# A nanobody on the sulfur carrier of molybdopterin synthase, change by change

The surface this binder covers is a strip of β-strand with a loop at either end. L11, F13, A81 and I83 form its greasy middle, with the acids E24 and E79 close by. On one side lies a loop carrying E63 and Y65; on the other, the chain's tail runs through L86, S87 and G88. The target is the sulfur carrier subunit of molybdopterin synthase from Araneoidea, a small protein that helps build the molybdenum cofactor. The sequence here may be one domain of it.

Target sequence: MQEDKVCVKLLFFAKAREVMGKHEMDVLFSPGPYDSKTLRHKVLNSCKDLMPIAESFILALNEEYTDNMTEFSLKDKDEIAVIPPLSGG

The binder is a nanobody, numbered straight along its chain rather than by an antibody scheme.

Starting design: QVQLVESGGGLVQAGGSLRLSCAASGRTFSKYVMGWFRQAPGKEREIVGAIRVSDGTPYYADSVRGRVTISRDYAQNTVYLQMNSLKPEDTAVYYCAALRPFLPDLWPHAEMYSYWGQGTQVTVSS

Computed backbone of the complex, before any changes:
């Protein structure tokens, strides 16, 4: 039997977009559970080009920063934003 | 993906008004936050304001608050920047940009925007 997976959209902003060479990608992830740290590891394992900023980006799930979440699951069409540190304008 | 073309720039006297237009092409216009940025010679690009196209929610930089209005036209896939009470300090190239909608605290940050127009010059004479 195939594992249950959900199709989520990774969104890459600023430096993350530059190192990935794309604005977004669809990936299949297990639905969880996750916290911010385990989701970060999952994203890095799927997106090796992020390694230069691996310690500096933060994640948001559906417009909520994952650092503000305790435990969560993913569902189809969830959006996960990879947001590196922002400089002043 | 979207292409953006600004228009409406020009020369205007201090105290005058201008309306800039940003025409968007592509099927996902309503899914973006549209931002207006400006860059004067020797300065960094700075936010002027932004609008979430889906619901019309605006953001305005403090430096222009009360003098600008951003609006949208769904039928024309266009956003507008109305600028009033123009000052010589408003002289800059004005850029339209599109951001995949996300947290509003990201809207002022130029590095978040994925698509940019080529800009339109606004010159305010004293």
């Amino acid at each position: 039997m195939q594992e249950d997976k959900v199709c989520v959209k990774l969104l890459f902003f600023a430096k993350a977009r530059e190192v990935m060479g794309k604005h977004e990608m669809d990936v299949l992830f297990s639905p969880g559970p996750y916290d911010s740290k385990t989701l970060r590891h999952k994203v890095l394992n799927s997106c090796k080009d992020l390694m230069p900023i691996a310690e500096s980006f933060i994640l948001a799930l559906n417009e909520e920063y994952t650092d503000n979440m305790t435990e969560f699951s993913l569902k189809d069409k969830d959006e996960i934003a990879v947001i590196p540190p922002l400089s002043g304008g | 993906q979207v292409q953006l073309v600004e228009s409406g720039g020009g020369l205007v006297q201090a105290g005058g008004s201008l309306r800039l237009s940003c025409a968007a092409s592509g099927r996902t216009f309503s899914k973006y936050v549209m931002g207006w940025f400006r860059q004067a010679p020797g300065k960094e690009r700075e936010i002027v304001g932004a609008i979430r196209v889906s619901d019309g929610t605006p953001y305005y930089a403090d430096s222009v608050r009360g003098r600008v209005t951003i609006s949208r036209d769904y039928a024309q896939n266009t956003v507008y920047l109305q600028m009033n009470s123009l000052k010589p300090e408003d002289t800059a190239v004005y850029y339209c940009a599109a951001l995949r909608p996300f947290l509003p605290d990201l809207w002022p940050h130029a590095e978040m925007y994925s698509y940019w127009g080529q800009g339109t010059q606004v010159t305010v004479s004293s």

Its long CDR3 loop does most of the work. The binder's R100 pairs with E24 and E79, F102 and M112 cover the greasy strip, L103 and D105 meet the E63/Y65 loop, and E111 holds the tail.

Both the structures and the shifts in binding come from computation, not from experiment. Each variant starts from the best design so far and replaces it only if predicted to bind better; otherwise its changes are dropped.

## The tail and the greasy strip

Per the model, L99->M + E111->F probably impairs recognition of the target. Both residues sit in CDR3. L99 only grazes F13, while E111 lies against A14 and L86 and hydrogen-bonds to S87, side chain and backbone alike. The variant's pose is too uncertain to read new contacts from. One likely factor is that phenylalanine's side chain cannot form hydrogen bonds with S87.

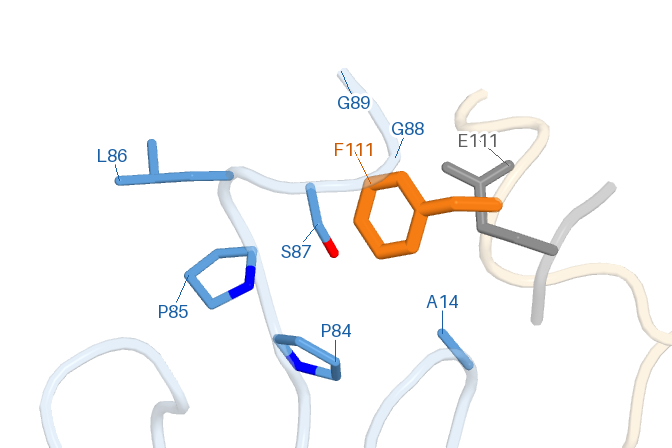
Close-up of E111->F, with the old side chain in gray, the new one in orange and target residues in blue, among them A14, L86 and S87. In every panel, a dashed line is a polar contact in that particular model; a bond that most other predictions lack is treated as absent in the text.

Put simply, D105->Q + M112->K + Y115->S is predicted to make this binder stick to the target less tightly. All three are in CDR3. D105 hydrogen-bonds to Y65, M112 nestles among F13, I83 and L86, and Y115 has no lasting contact. Again the new pose can't be trusted in detail. A charged lysine probably suits M112's greasy surroundings poorly, though the three changes can't be separated.

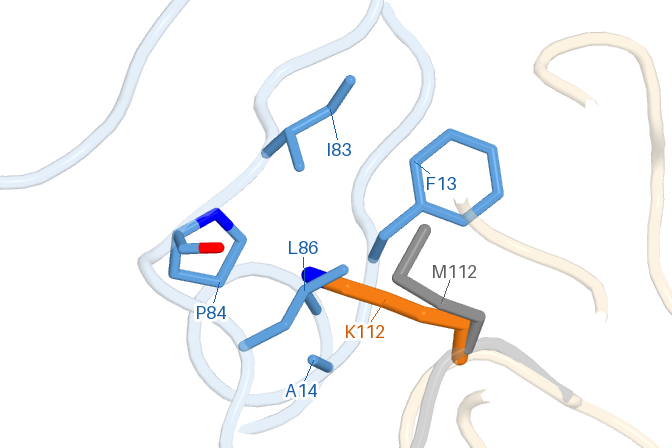
Close-up of M112->K, the variant laid onto the earlier design's pose, with F13, I83 and L86 among the target residues.

Probably, S30->G leaves the binder binding the target about as tightly as before, by the model's estimate. This CDR1 residue has no steady contact with the target as serine and none as glycine. With nothing to gain or lose at the interface, little change is what one would expect.

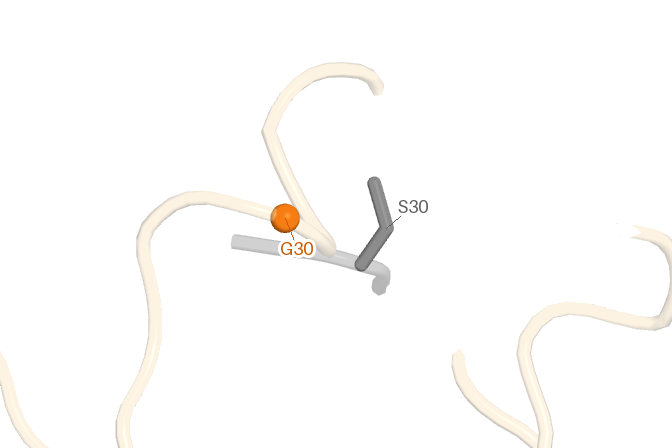
Close-up of S30->G, where no target residue is close enough to be drawn.

L99->M + H109->V — predicted effect: favorable for binding. Both changes, in CDR3, are carried forward. M99 makes no steady contact. V109 rests on L86 just as H109 did, and nearby F102 now also reaches Y65. A small greasy side chain is a plausible match for L86, but the two changes came together, so neither can claim the gain.

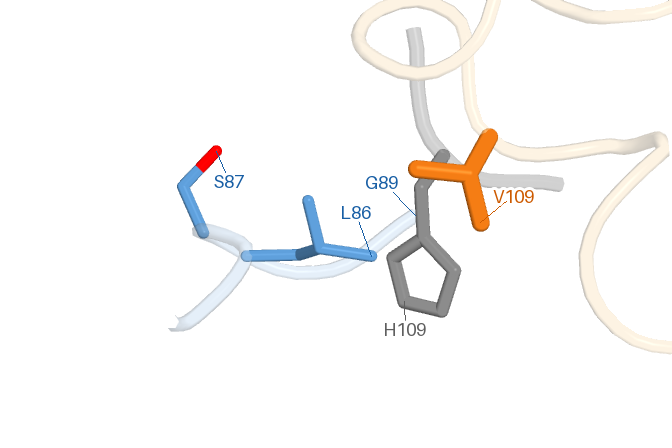
Close-up of H109->V beside the target's L86, S87 and G89.

## Around E63 and Y65

Consider D55->K + P58->T + P101->V, which is predicted to improve binding. All three are kept. The two CDR2 positions, 55 and 58, touch nothing before or after. In CDR3, P101 merely brushes E63, whereas V101 settles on F13. Elsewhere R52 forms a salt bridge with E63 and D105 both hydrogen-bonds to and packs against Y65, while F102 gives up A60, Y65 and I83. Greasy valine on greasy F13 probably helps, though the variant doesn't isolate it.

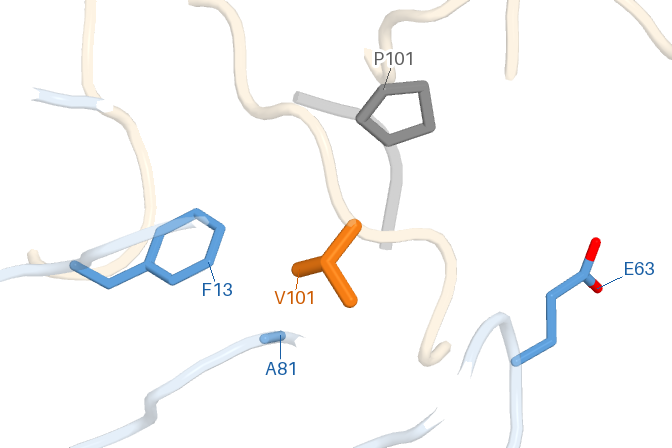
Close-up of P101->V with the target's F13, E63 and A81.

Per the model, D105->K probably impairs recognition of the target, and badly. In CDR3, D105 holds Y65 through a hydrogen bond and close packing; K105 only grazes it. This is a lone change, so the drop belongs to it. Lysine is longer and carries the opposite charge, and probably can't take over aspartate's place beside Y65.

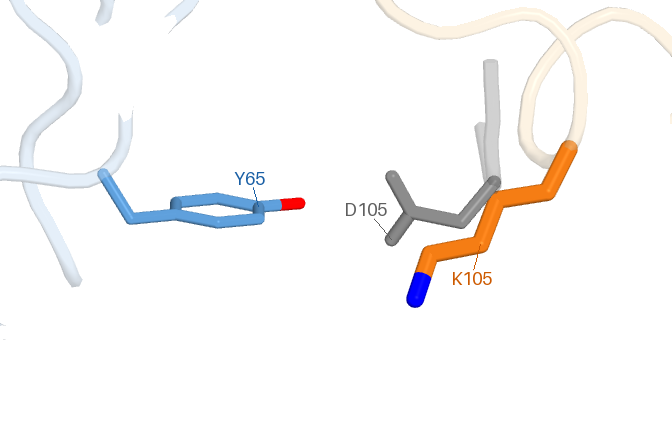
Close-up of D105->K next to the target's Y65.

Put simply, R100->P + L103->F + D105->Y is predicted to make this binder stick to the target far less tightly. These CDR3 changes pull in different directions. F103 keeps E63 and Y65 and adds E64, but Y105 loses Y65 altogether, and P100 trades L11 and the salt bridges to E24 and E79 for F13. Proline has no charge to offer those acids, which probably accounts for part of the loss.

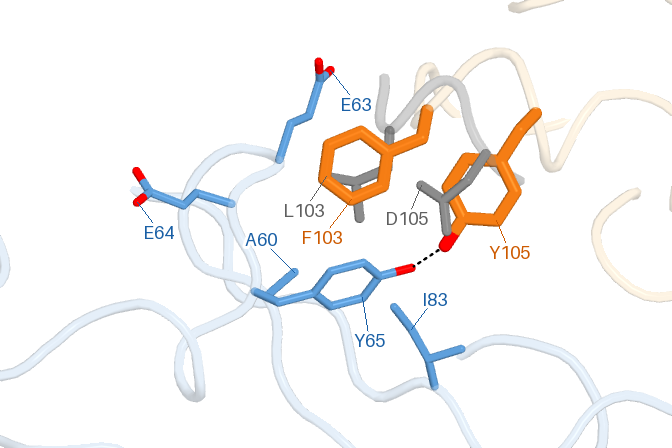
Close-up of L103->F + D105->Y with the target's E63, E64 and Y65 among the residues drawn.

Probably, L103->Y + S114->T leaves the binder binding the target much less tightly, the model suggests. Y103 still packs against Y65 but lets go of E63, and T114, also in CDR3, now leans on H23. Around them, V101 loses F13 and D105 loses Y65, while F102 picks up A60, Y65 and I83. The bulkier tyrosine may push the loop out of place, but the pair can't be untangled.

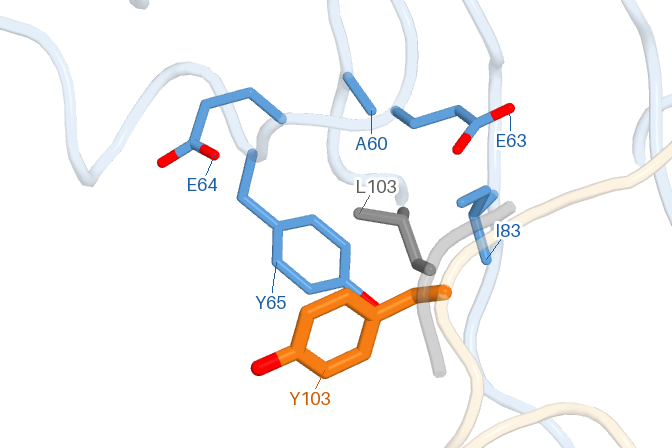
Close-up of L103->Y with the target's A60, E63, E64, Y65 and I83.

S114->L — predicted effect: unfavorable for binding. Near the end of CDR3, S114 lightly brushes F13, R17 and H23. L114 brushes only the first two, and two neighbors suffer: R100 loses L11 and Y115 loses H23. Leucine is larger and has nothing polar to offer R17 or H23, a likely reason for the drop.

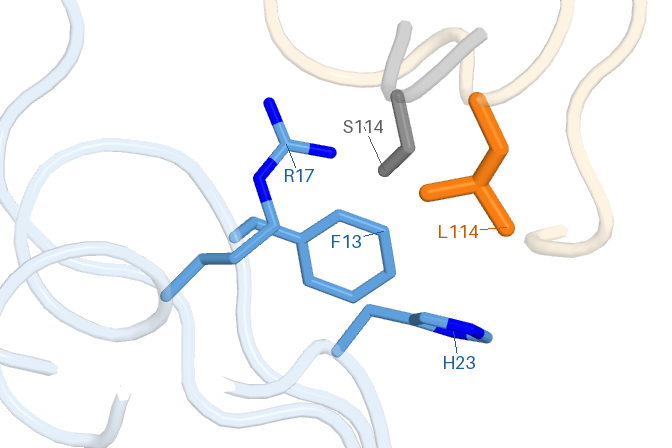
Close-up of S114->L with the target's F13, R17 and H23.

Consider R100->P + V101->P + D105->G, which is predicted to worsen binding. P100 sits on F13 but leaves L11, E24 and E79; P101 falls back to grazing E63; G105 no longer reaches Y65. E111 does gain a hydrogen bond to the backbone of G88. That probably doesn't make up for the lost charge pairing, though which of the three CDR3 changes costs most stays open.

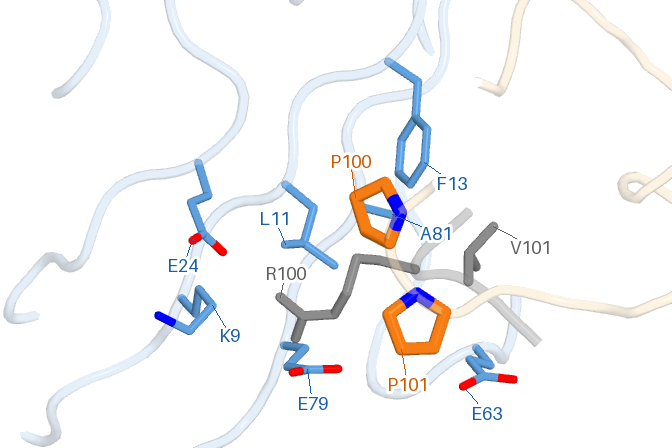
Close-up of R100->P + V101->P with L11, F13, E24, E63 and E79 among the target residues.

Per the model, L103->F + D105->R + L106->W probably impairs recognition of the target severely. F103 keeps E63 and Y65, and W106 gains a hydrogen bond to Y65 and packing on L86, where L106 had only light touches. But R105 makes no steady contact, V101 leaves F13, and E111 loses both L86 and its bond to S87's backbone. Two large aromatic rings may simply crowd this stretch of CDR3.

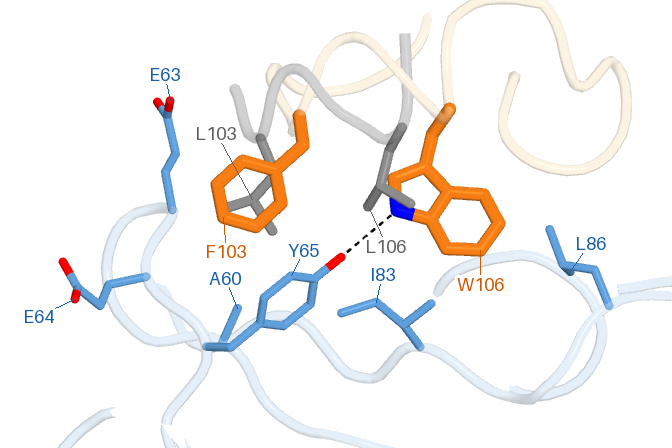
Close-up of L103->F + L106->W with E63, Y65, I83 and L86 among the target residues.

## Charges at the rim, side chains in the middle

Put simply, R52->K is predicted to make this binder stick to the target far more tightly, and it is carried forward. The CDR2 residue bridges to E63 both before and after. What changes is around it: K31 in CDR1 now pairs with E79, R100 also packs on F13, and F102's backbone hydrogen-bonds to E63. Since the charge at 52 is the same, the gain probably comes from this resettling; the contacts don't show why lysine prompts it.

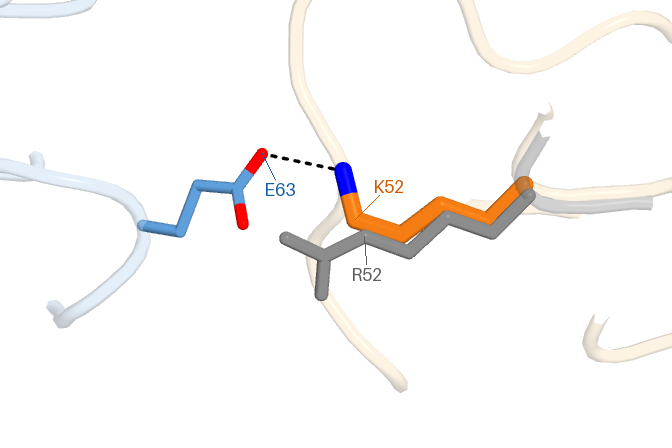
Close-up of R52->K next to the target's E63.

Probably, V109->F leaves the binder binding the target much less tightly, in the model's view. F109 actually touches more of the tail, adding G88 and G89 to L86, and R100 regains E24. Yet F102's backbone loses its bond to E63. The larger ring probably fits too tightly against the tail and disturbs the rest of CDR3.

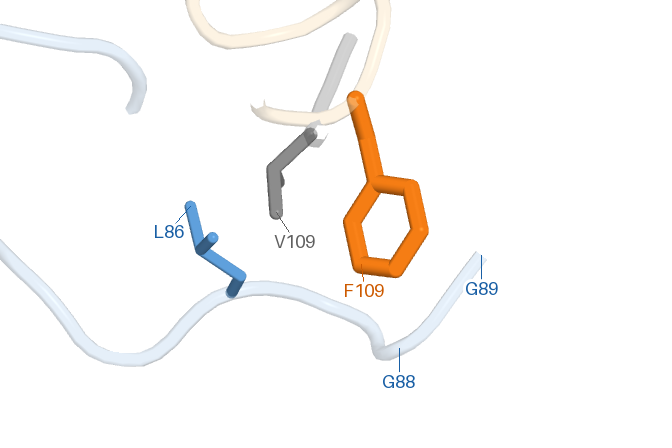
Close-up of V109->F with the target's L86, G88 and G89.

R100->Y + F102->Y — predicted effect: strongly unfavorable for binding. Y100 keeps L11 and F13 but not the salt bridge to E79, and Y102 packs on E63 without the backbone hydrogen bond. An uncharged tyrosine can't pair with E79 as arginine does, which probably matters, though the two CDR3 changes aren't separated.

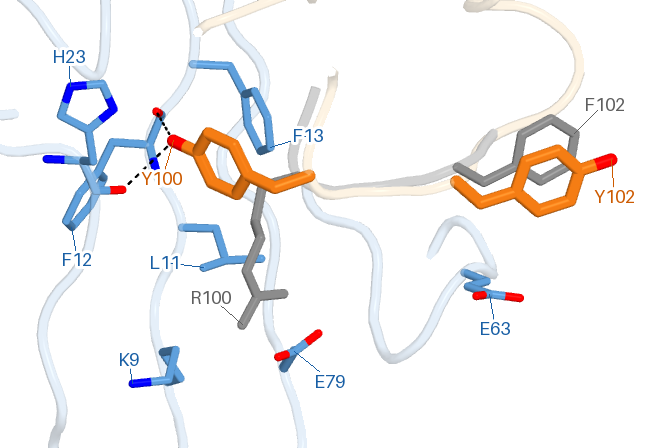
Close-up of R100->Y + F102->Y with L11, F13, E63 and E79 among the target residues.

Consider L106->F, which is predicted to worsen binding greatly. L106 packs on I83 from the middle of CDR3; F106 finds no steady contact. The damage spreads, as K52 and F102's backbone both lose E63 and V101 loses F13, while F102 gains F13 and A81. The bigger ring probably doesn't fit where leucine did.

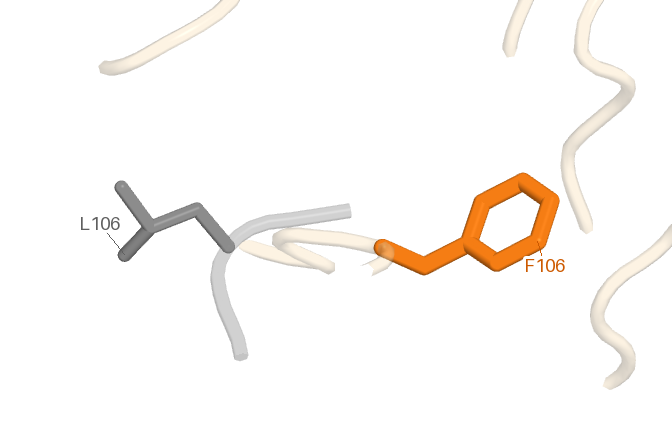
Close-up of L106->F, the old binder laid onto the new pose, where no target residue is close enough to be drawn.

Per the model, V101->F probably impairs recognition of the target. F101 spreads over L11, F13, A60, N62, E79 and A81, far more than valine's hold on F13. In exchange, R100 leaves F13, L106 leaves I83 and F102's backbone loses E63. The extra bulk probably displaces neighbors that were already well placed.

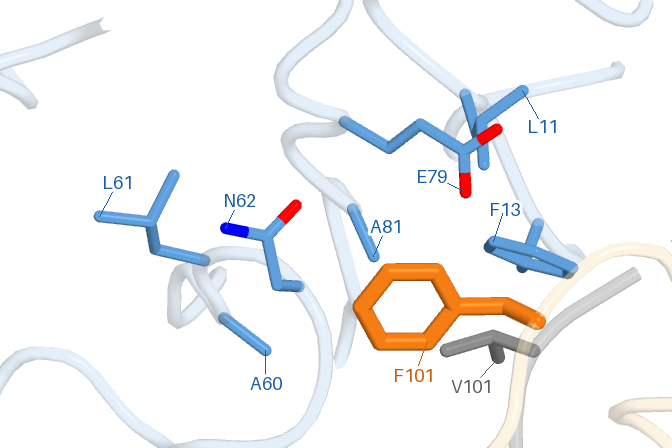
Close-up of V101->F with L11, F13, A60, N62, E79 and A81 among the target residues.

Put simply, S114->N is predicted to make this binder stick to the target less tightly. S114 now hydrogen-bonds to R17 and packs against it. N114 keeps both, adds a hydrogen bond to F12's backbone and touches H23. The only listed loss is R100's packing on F13, so the contacts don't really explain the drop.

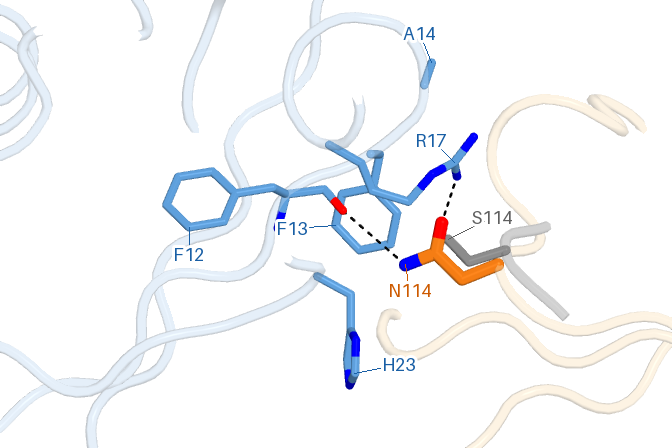
Close-up of S114->N with the target's F12, F13, A14, R17 and H23.

The best design overall is therefore the one that took on R52->K. It also carries L99->M, H109->V, D55->K, P58->T and P101->V, and is predicted to bind far better than the starting design.

Final design: QVQLVESGGGLVQAGGSLRLSCAASGRTFSKYVMGWFRQAPGKEREIVGAIKVSKGTTYYADSVRGRVTISRDYAQNTVYLQMNSLKPEDTAVYYCAAMRVFLPDLWPVAEMYSYWGQGTQVTVSS

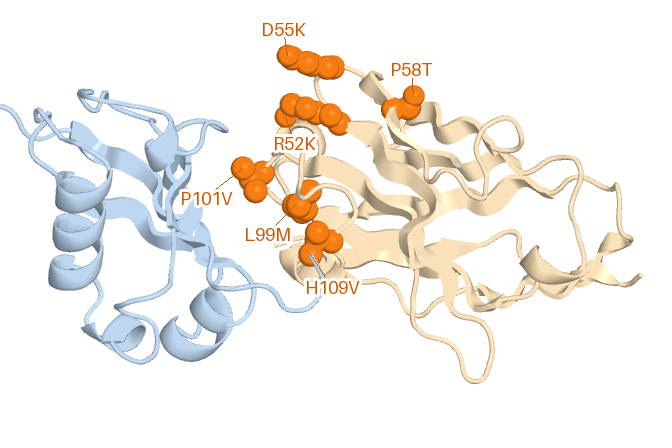
The whole final complex, target in pale blue and binder in pale orange, with the side chains that differ from the starting design as orange spheres.

## What this target wants from a binder

The predictions favor positive charge facing the target's acids. K52 on E63 is the clearest case, with lysine well ahead of arginine. R100 and K31 both pair with E79; every variant that replaces R100 is predicted to do worse, though always alongside other changes, and K31 is never varied.

Along the greasy strip, they favor modest hydrophobic side chains over large rings. V101 on F13, L106 on I83 and V109 on L86 each lose out to phenylalanine when changed alone, even where the ring touches more of the target. L103 looks similar, but its aromatic replacements never come alone. M112 also belongs to this greasy patch, and lysine there is best avoided, with the same caution.

Beside Y65, aspartate at 105 is the safest choice. Lysine alone is strongly disfavored, and glutamine, tyrosine, glycine and arginine all appear in losing combinations. At the tail, E111 is worth keeping for its hydrogen bonds to S87, although its one replacement came with a second change. Near R17, small, polar S114 is favored over leucine and asparagine.

The broader lesson is that more contact isn't the same as better predicted binding. Here, a side chain that fits without disturbing its neighbors tends to beat one that reaches further.